# Nanobody mutations against a DUF6156 family protein

The target is a DUF6156 family protein from Methylovulum.

Target sequence: MNDKPLMNDTTARYFLSYSSVKLPLKLVNEITEADLNYRNFYYRGYYDAAGQLLHCQKIVYNEEASEHHYRYDENGMLVWAQISEDDEVREIDL

Starting nanobody, numbered sequentially along the chain: QVQLQESGGGLVQAGGSLRLSCAASGSISSINTAGWYRQAPGKQREFVAISLRDYTYYAGSVKGRFTISRDNAKNTVYLQMNSLEPEDTAVYYCNVPANGRKYWGQGTQVTVSA

The two are predicted to dock like this:
């Protein structure tokens, strides 16, 4: 089967917002990298091959305002998150 | 306080290798999570490699060429960069979250010539 070890590769995808009130964030309103030239606020997200969000950043005026890292179990359930905002970092075990 | 000191950057020909180091000092007992990021001229900073406890992942552009690792006895994070390409030219930054705070290094320049 296609179960790879704990190594994932991603490319950036860009979004205008998110729609979830729970973790992981659900990024929505996808845009292209070309659309970034006139945007001061957007999200940059990275997904694994199964479509799960591994990592996302909120970009405000070309600076990272927040950053999330996520880990999932084999059933796709979120089991860990690391959240940073304004230099404060917290970890959440689920 | 935690301080991060990056080293190992420099000029290298395409196809070559470099190993970056990020030594953490100060009020830190171990490194559980670490990341490498890079910023090329005129581009946004992007992630390169992330180590989250027992989990690692890489930007697609560096898969198979770069390896992140940690040596907790030395409180140091590494990025082994092989098969370097001119497109890897950038300032590389490390990030180590510790003690409820996010710490960044000052960056080290990597320049890959054709």
């Amino acid at each position: 089967m296609n179960d790879k070890p704990l190594m994932n590769d991603t490319t950036a995808r860009y979004f205008l917002s998110y729609s979830s009130v729970k973790l992981p964030l659900k990024l929505v309103n996808e845009i292209t990298e070309a659309d970034l030239n006139y945007r001061n606020f957007y999200y940059r997200g990275y997904y694994d091959a199964a479509g799960q969000l591994l990592h996302c950043q909120k970009i405000v005026y070309n600076e990272e305002a927040s950053e999330h890292h996520y880990r999932y179990d084999e059933n796709g359930m979120l089991v860990w998150a690391q959240i940073s905002e304004d230099d404060e970092v917290r970890e959440i075990d689920l | 306080q935690v301080q991060l000191q990056e080293s190992g950057g420099g000029l290298v020909q395409a196809g070559g290798s470099l190993r970056l180091s990020c030594a953490a000092s100060g009020s830190i007992s171990s490194i559980n999570t670490a990341g490498w990021y890079r910023q090329a001229p005129g581009k946004q900073r992007e992630f390169v490699a992330i180590s989250l406890r027992d989990y690692t992942y890489y930007a697609g552009s560096v898969k198979g060429r770069f390896t992140i690792s940690r040596d907790n006895a030395k409180n140091t994070v590494y990025l082994q960069m092989n098969s370097l390409e001119p497109e890897d030219t950038a300032v590389y930054y490390c990030n180590v979250p510790a003690n409820g705070r996010k710490y960044w290094g000052q960056g080290t320049q990597v320049t890959v010539s054709a």

All structures here are computed, so read every effect on binding as a prediction rather than a measurement.

## The loops facing target W80 and V89

Trial 1. After L52I, how well does the nanobody bind compared with the incumbent, the best design so far?

Prediction: probably about as well. In CDR2, leucine and isoleucine both rest against target H69 and W80, as suits two hydrophobic side chains of equal size. Elsewhere, binder Q44 gains a hydrogen bond to target R44, while contacts with target D9 and T10 loosen. The starting design remains the incumbent.

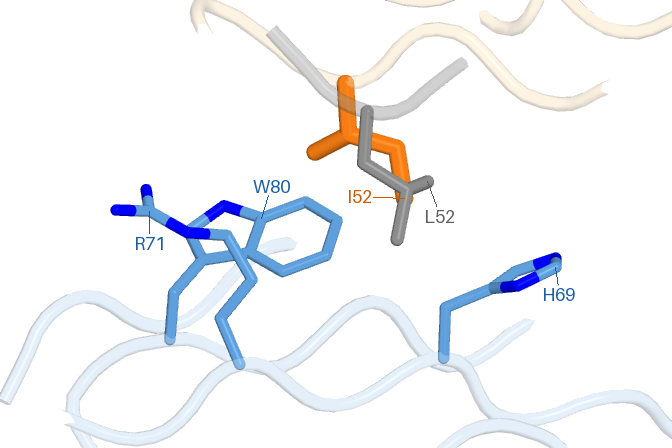
L52I near target H69, R71 and W80, with the old side chain gray, the new one orange and target residues blue. Here and below, any dashes link polar atoms that lie close in one sampled model; the text counts only contacts that most of the models share.

Trial 2. Which binds more tightly, the T33I variant or the incumbent?

Prediction: neither; they look equivalent. This CDR1 position gives up a hydrogen bond to target Q82 for nonpolar contact with target W80. The exchange may be roughly even, and the mutation is not kept.

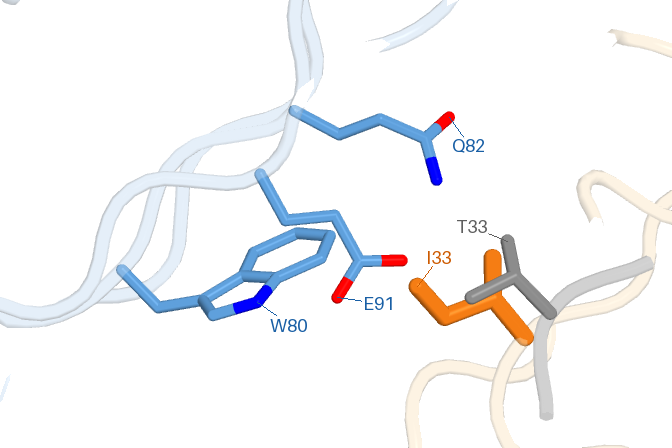
T33I with target W80, Q82 and E91.

Trial 3. What effect does G100K have on binding?

Prediction: neutral. This CDR3 residue pairs with target V89 through backbone hydrogen bonding, which lysine preserves. The added side chain finds no partner, and the incumbent keeps its glycine.

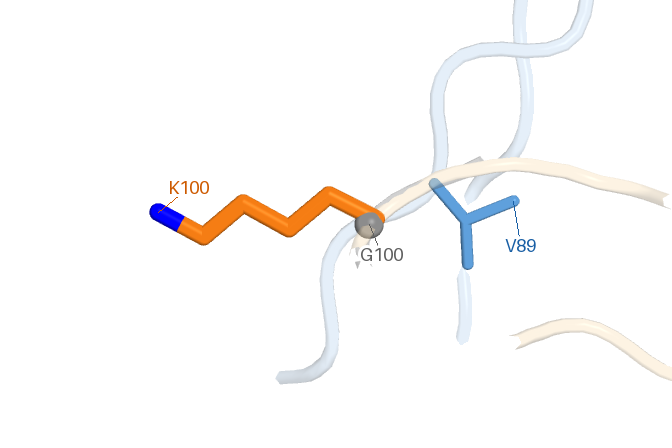
G100K beside target V89.

Trial 4. How does R101I rate as a change to binding?

Prediction: neutral, most likely. Arginine and isoleucine alike only graze target D87 and V89, suggesting that the positive charge at this CDR3 position matters little. R101 stays.

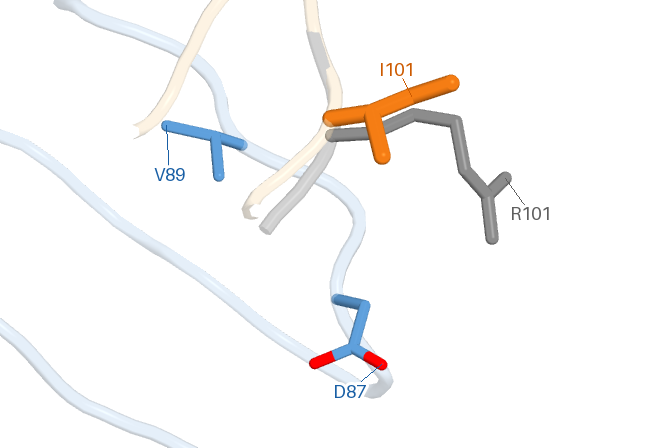
R101I near target D87 and V89.

## CDR2, the target's N-terminal segment and the nearby strands

Trial 5. After Y57K, how well does the nanobody bind?

Prediction: probably less well than before. The CDR2 tyrosine lies against target N8, L54 and H55 and hydrogen-bonds to target H69. The lysine variant cannot be placed reliably, so its contacts are unknown. A flexible, charged chain is plausibly a poor substitute for a broad ring with a polar tip. Y57 stays.

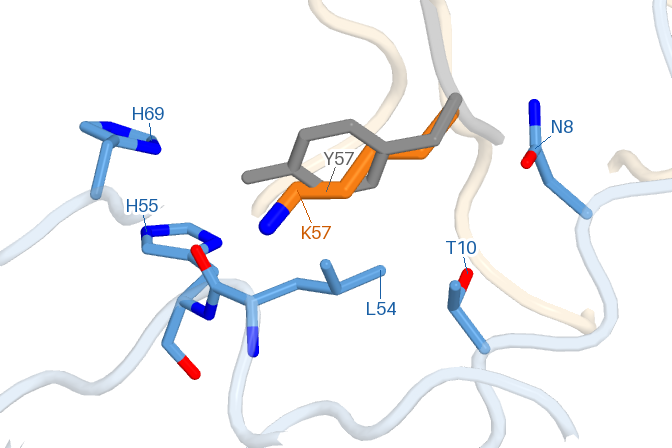
Y57K with target N8, T10, L54, H55 and H69.

Trial 6. Which binds more tightly, the R53F variant or the incumbent?

Prediction: there is little to choose between them. The CDR2 arginine touches target W80 and forms salt bridges with target E91 and D93. Phenylalanine loses these bridges but lies against target R71 as well as W80, which may compensate. The incumbent is unchanged.

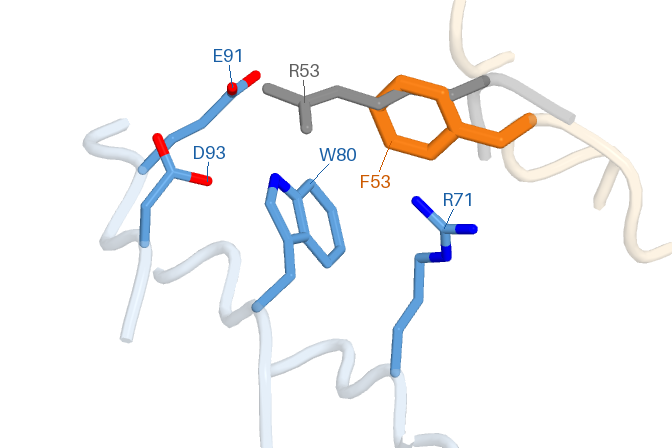
R53F among target R71, W80, E91 and D93.

Trial 7. What effect does Y57N have on binding?

Prediction: unfavourable; binding suffers. As with lysine, no dependable binding arrangement emerges. Asparagine can hydrogen-bond, but is probably too short to cover target L54 and H55 while reaching H69, as tyrosine does. The mutation is dropped.

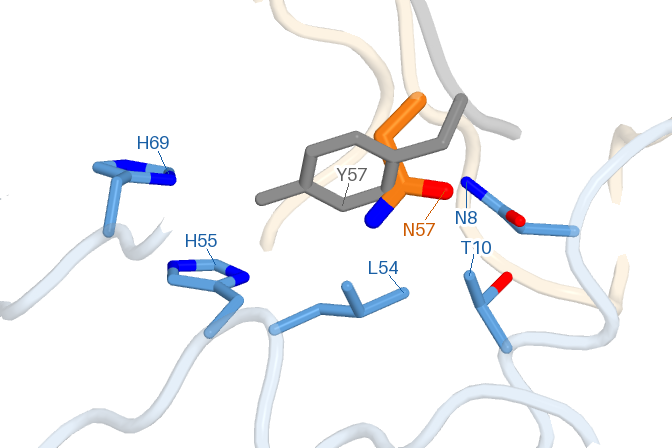
Y57N with target N8, T10, L54, H55 and H69.

Trial 8. How does T56R rate as a change to binding?

Prediction: most likely neutral. The CDR2 threonine only skims target L6, M7 and N8. Arginine reaches target P5 and pairs its backbone with target L6, but binder Y58 and G60 lose their backbone bonds to target T10, and binder Y57 leaves target N8. Contact seems to shift along the segment without a net gain, and T56 stays.

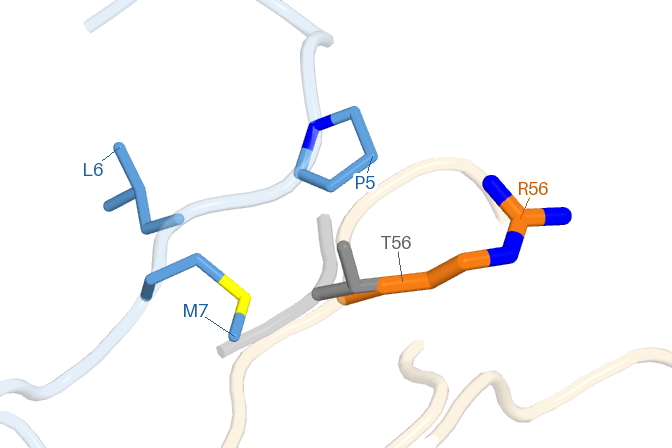
T56R beside target P5, L6 and M7.

Trial 9. After T56M, how well does the nanobody bind?

Prediction: probably better than before. Methionine, like threonine, makes only glancing contact with target L6, M7 and N8, so the local contacts do not explain the gain. Elsewhere, binder Q44 and Y58 gain hydrogen bonds to target R44 and T10 respectively, while binder K102 loses its salt bridge to target E64. The T56M variant becomes the incumbent.

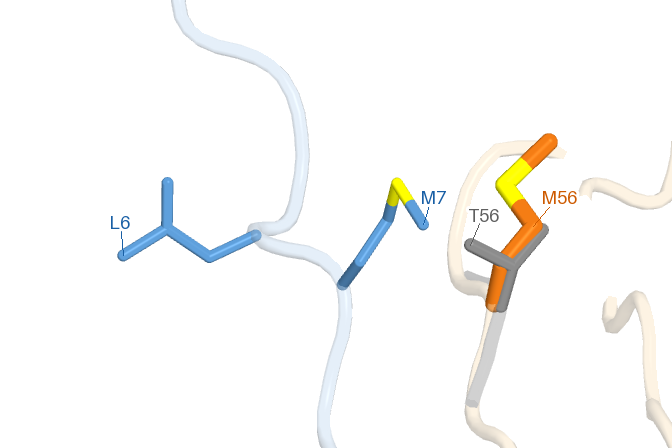
T56M beside target L6 and M7.

Trial 10. Which binds more tightly, the Y55F variant or the incumbent?

Prediction: the Y55F variant. In the incumbent, this CDR2 tyrosine hydrogen-bonds to target N8 and leans on target R71. Phenylalanine lacks the hydroxyl, keeps R71 and adds contact with target M7 and L54. These hydrophobic neighbours may suit a plain ring well enough to outweigh the lost bond. Y55F is carried forward.

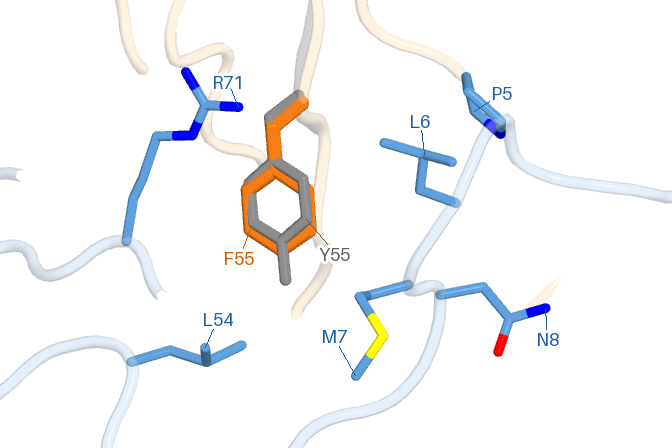
Y55F among target P5, L6, M7, N8, L54 and R71.

## The strand face from target E64 to V89

Trial 11. What effect do I50L and P97L together have on binding?

Prediction: strongly unfavourable. In the incumbent, I50 in CDR2 rests on target H69, and P97 in CDR3 sits against target Q82 and V89. The double mutant has no trustworthy placement on the target. Leucine changes the branching at one site and removes proline's backbone constraint at the other, and either could disturb the fit. Neither mutation can be blamed alone, and both are dropped.

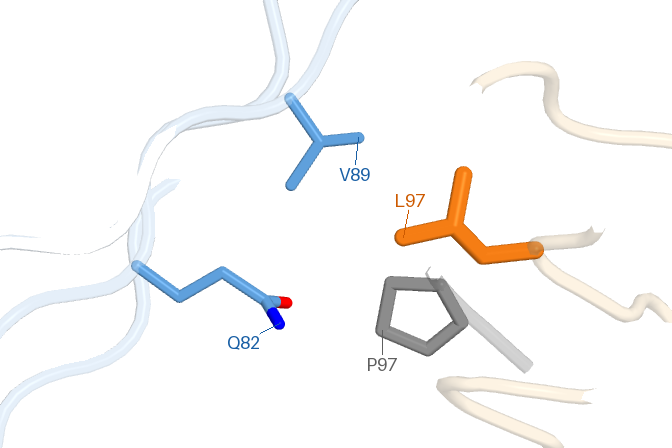
P97L with target Q82 and V89.

Trial 12. How does L52I rate now that the incumbent carries M56 and F55?

Prediction: beneficial, most likely. Here leucine contacts target H69, R71 and W80, while isoleucine keeps only R71 and W80, so the contacts alone do not account for the gain. The same mutation is neutral in trial 1, which suggests that its value depends on the surrounding CDR2 residues. L52I joins the incumbent.

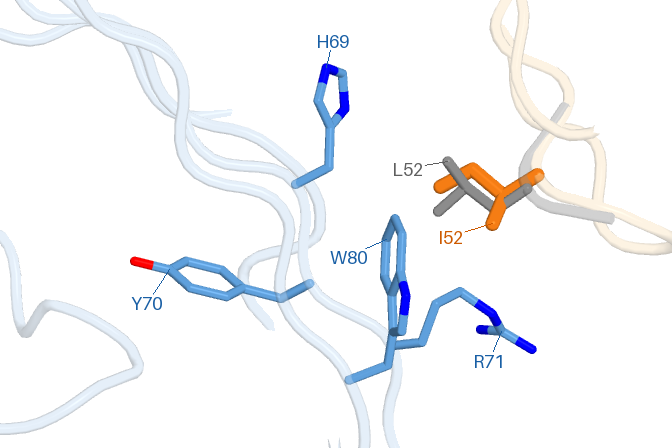
L52I with target H69, Y70, R71 and W80.

Trial 13. After T33I and K102L together, how well does the nanobody bind?

Prediction: probably better than before. T33 now only brushes target W80 and Q82, whereas isoleucine settles against the W80 ring. In CDR3, K102 forms salt bridges with target E64 and E67 in the incumbent's model and hydrogen-bonds to target S84. Leucine gives these up but retains the backbone pairing and close contact with target D87.

Meanwhile, binder R45 gains a salt bridge to target E64, perhaps offsetting the loss, and binder Y57 gains a hydrogen bond to the backbone of target L54. T33I alone is neutral in trial 2, but on a different background, so the credit belongs to the pair. Both are carried forward.

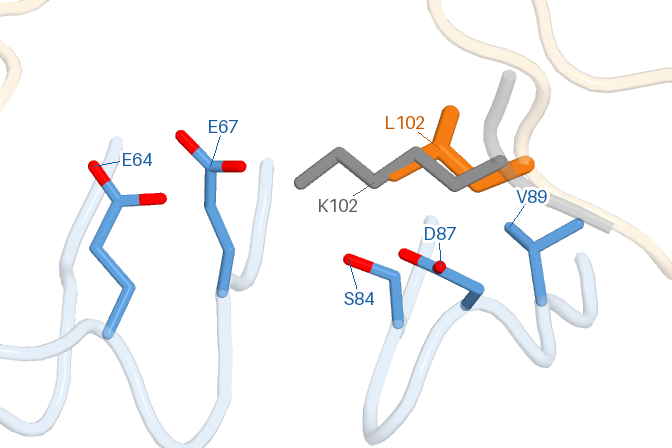
K102L with target E64, E67, S84, D87 and V89.

## The CDR2 and CDR3 contact surfaces

Trial 14. Which binds more tightly, the Y58R variant or the incumbent?

Prediction: the Y58R variant. The CDR2 tyrosine contributes only backbone hydrogen bonding to target T10. Arginine retains this, pairs its backbone with target N8 and T10, lies along target M7 and forms a salt bridge with target D9. Binder I68, in the framework, also meets target M7. A long, positive side chain plausibly suits this stretch by serving both the hydrophobic methionine and the acidic aspartate. Y58R is kept.

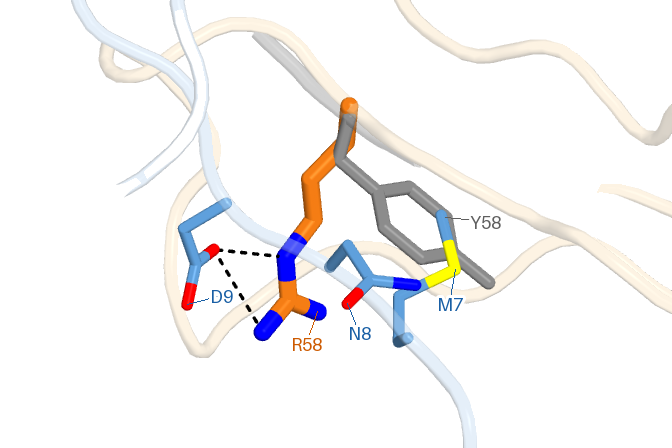
Y58R beside target M7, N8 and D9.

Trial 15. What effect does R101G have on binding?

Prediction: strongly unfavourable. The variant cannot be positioned with confidence, although the arginine hardly meets target D87 and V89. Lost contacts therefore explain little. Since isoleucine is tolerated in trial 4, glycine may make CDR3 too flexible to hold its neighbouring backbone bonds to the target. R101 stays.

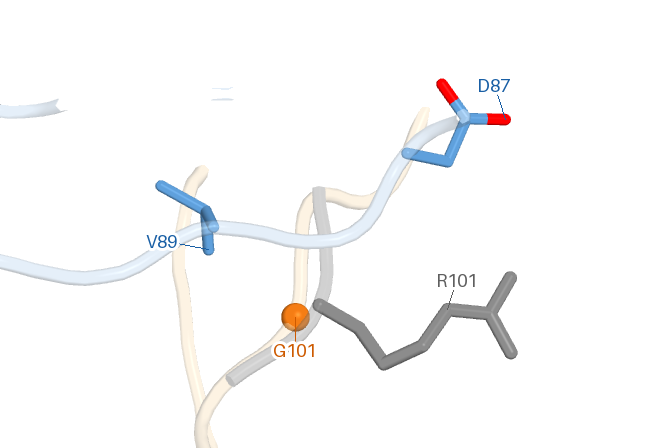
R101G near target D87 and V89, with the variant laid onto the earlier design's pose.

Trial 16. How does M56H rate as a change to binding?

Prediction: neutral, most likely. By now methionine rests against target L6 and M7 and makes backbone hydrogen bonds with target N8. Histidine loses the L6 contact but preserves the rest, which may be enough in this setting. The incumbent retains M56.

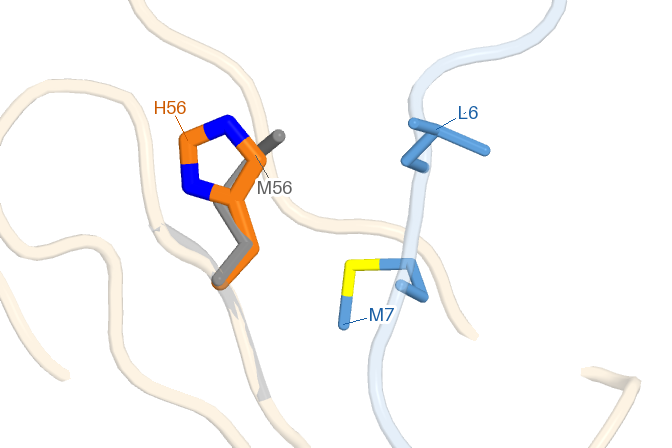
M56H beside target L6 and M7.

Trial 17. After P97D, how well does the nanobody bind?

Prediction: probably far less well. Proline fits against target Q82 and V89, whereas the aspartate variant yields no reliable complex. Aspartate would put a negative charge by a hydrophobic valine and near acidic target E91. Losing proline's rigidity may also matter, a possibility shared with trial 11. P97 stays.

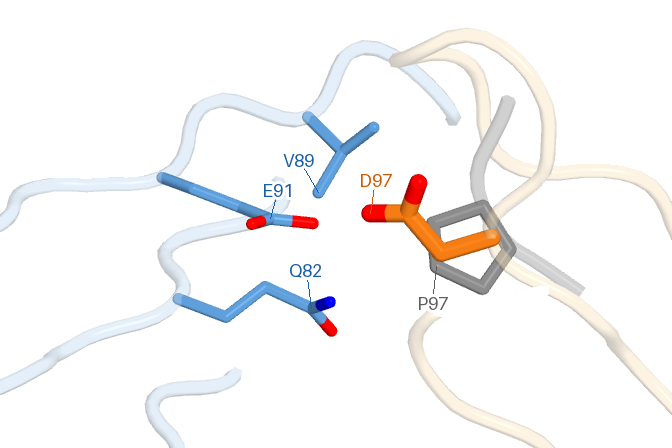
P97D near target Q82, V89 and E91, with the variant laid onto the earlier design's pose.

Trial 18. Which binds more tightly, the Y57H variant or the incumbent?

Prediction: the incumbent, by a wide margin. Its tyrosine touches target N8, T10, L54 and H55, and hydrogen-bonds to target H69 and the L54 backbone. Histidine contacts only target Y46 and H55. Binder I52 also shifts from target R71 to H69, and binder I68 leaves target M7. Taken with lysine and asparagine, this suggests that the site needs tyrosine's size and reach, which a smaller aromatic ring cannot supply. The mutation is dropped.

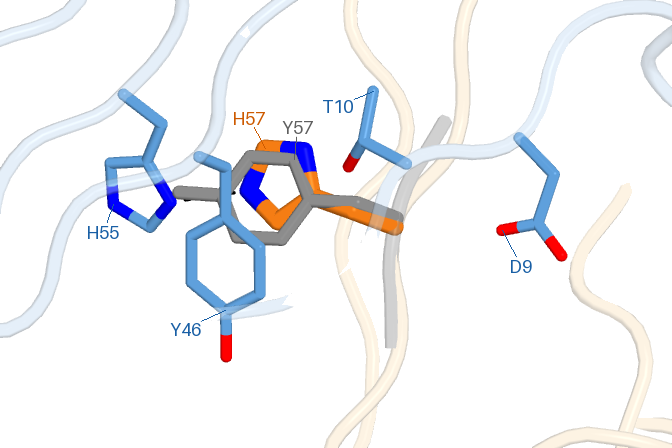
Y57H with target D9, T10, Y46 and H55, with the old binder laid onto the new pose.

## The whole interface

The best design overall is the incumbent from trial 14, carrying T33I, L52I, Y55F, T56M, Y58R and K102L. It is predicted to bind far better than the starting nanobody, and its interface is modelled with confidence.

Final sequence: QVQLQESGGGLVQAGGSLRLSCAASGSISSINIAGWYRQAPGKQREFVAISIRDFMYRAGSVKGRFTISRDNAKNTVYLQMNSLEPEDTAVYYCNVPANGRLYWGQGTQVTVSA

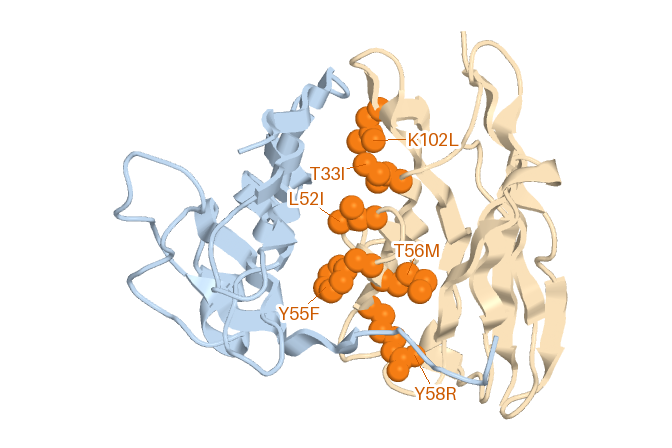
The whole final complex, with the target pale blue, the binder pale orange and side chains that differ from the start as orange spheres.

The predictions favor a CDR2 that runs along target L6 to T10 and bonds to its backbone. Tyrosine at binder position 57 anchors this region between that segment and target L54, H55 and H69. Around it, the preferred residues are a nonpolar aromatic ring at 55, methionine or histidine at 56, and a long, positive side chain at 58 for target M7 and D9.

Target W80 is matched by isoleucines at binder positions 33 and 52, though their predicted value depends on the accompanying mutations. In CDR3, the models favor proline at 97 and backbone pairing from positions 100 and 102 to target V89 and D87. Leucine serves at 102 alongside I33. The framework, never mutated here, completes the surface: binder F47 meets target Y46 and H55, while binder Y37, Q44 and R45 supply polar contacts to target E67, N62 and E64 respectively.

The predictions argue against lysine, asparagine or histidine at binder position 57, aspartate at 97, glycine at 101, and the combination of leucines at 50 and 97. The starting salt bridges from positions 53 and 102 appear replaceable, so the models favor preserving shape and backbone pairing over keeping every charge pair.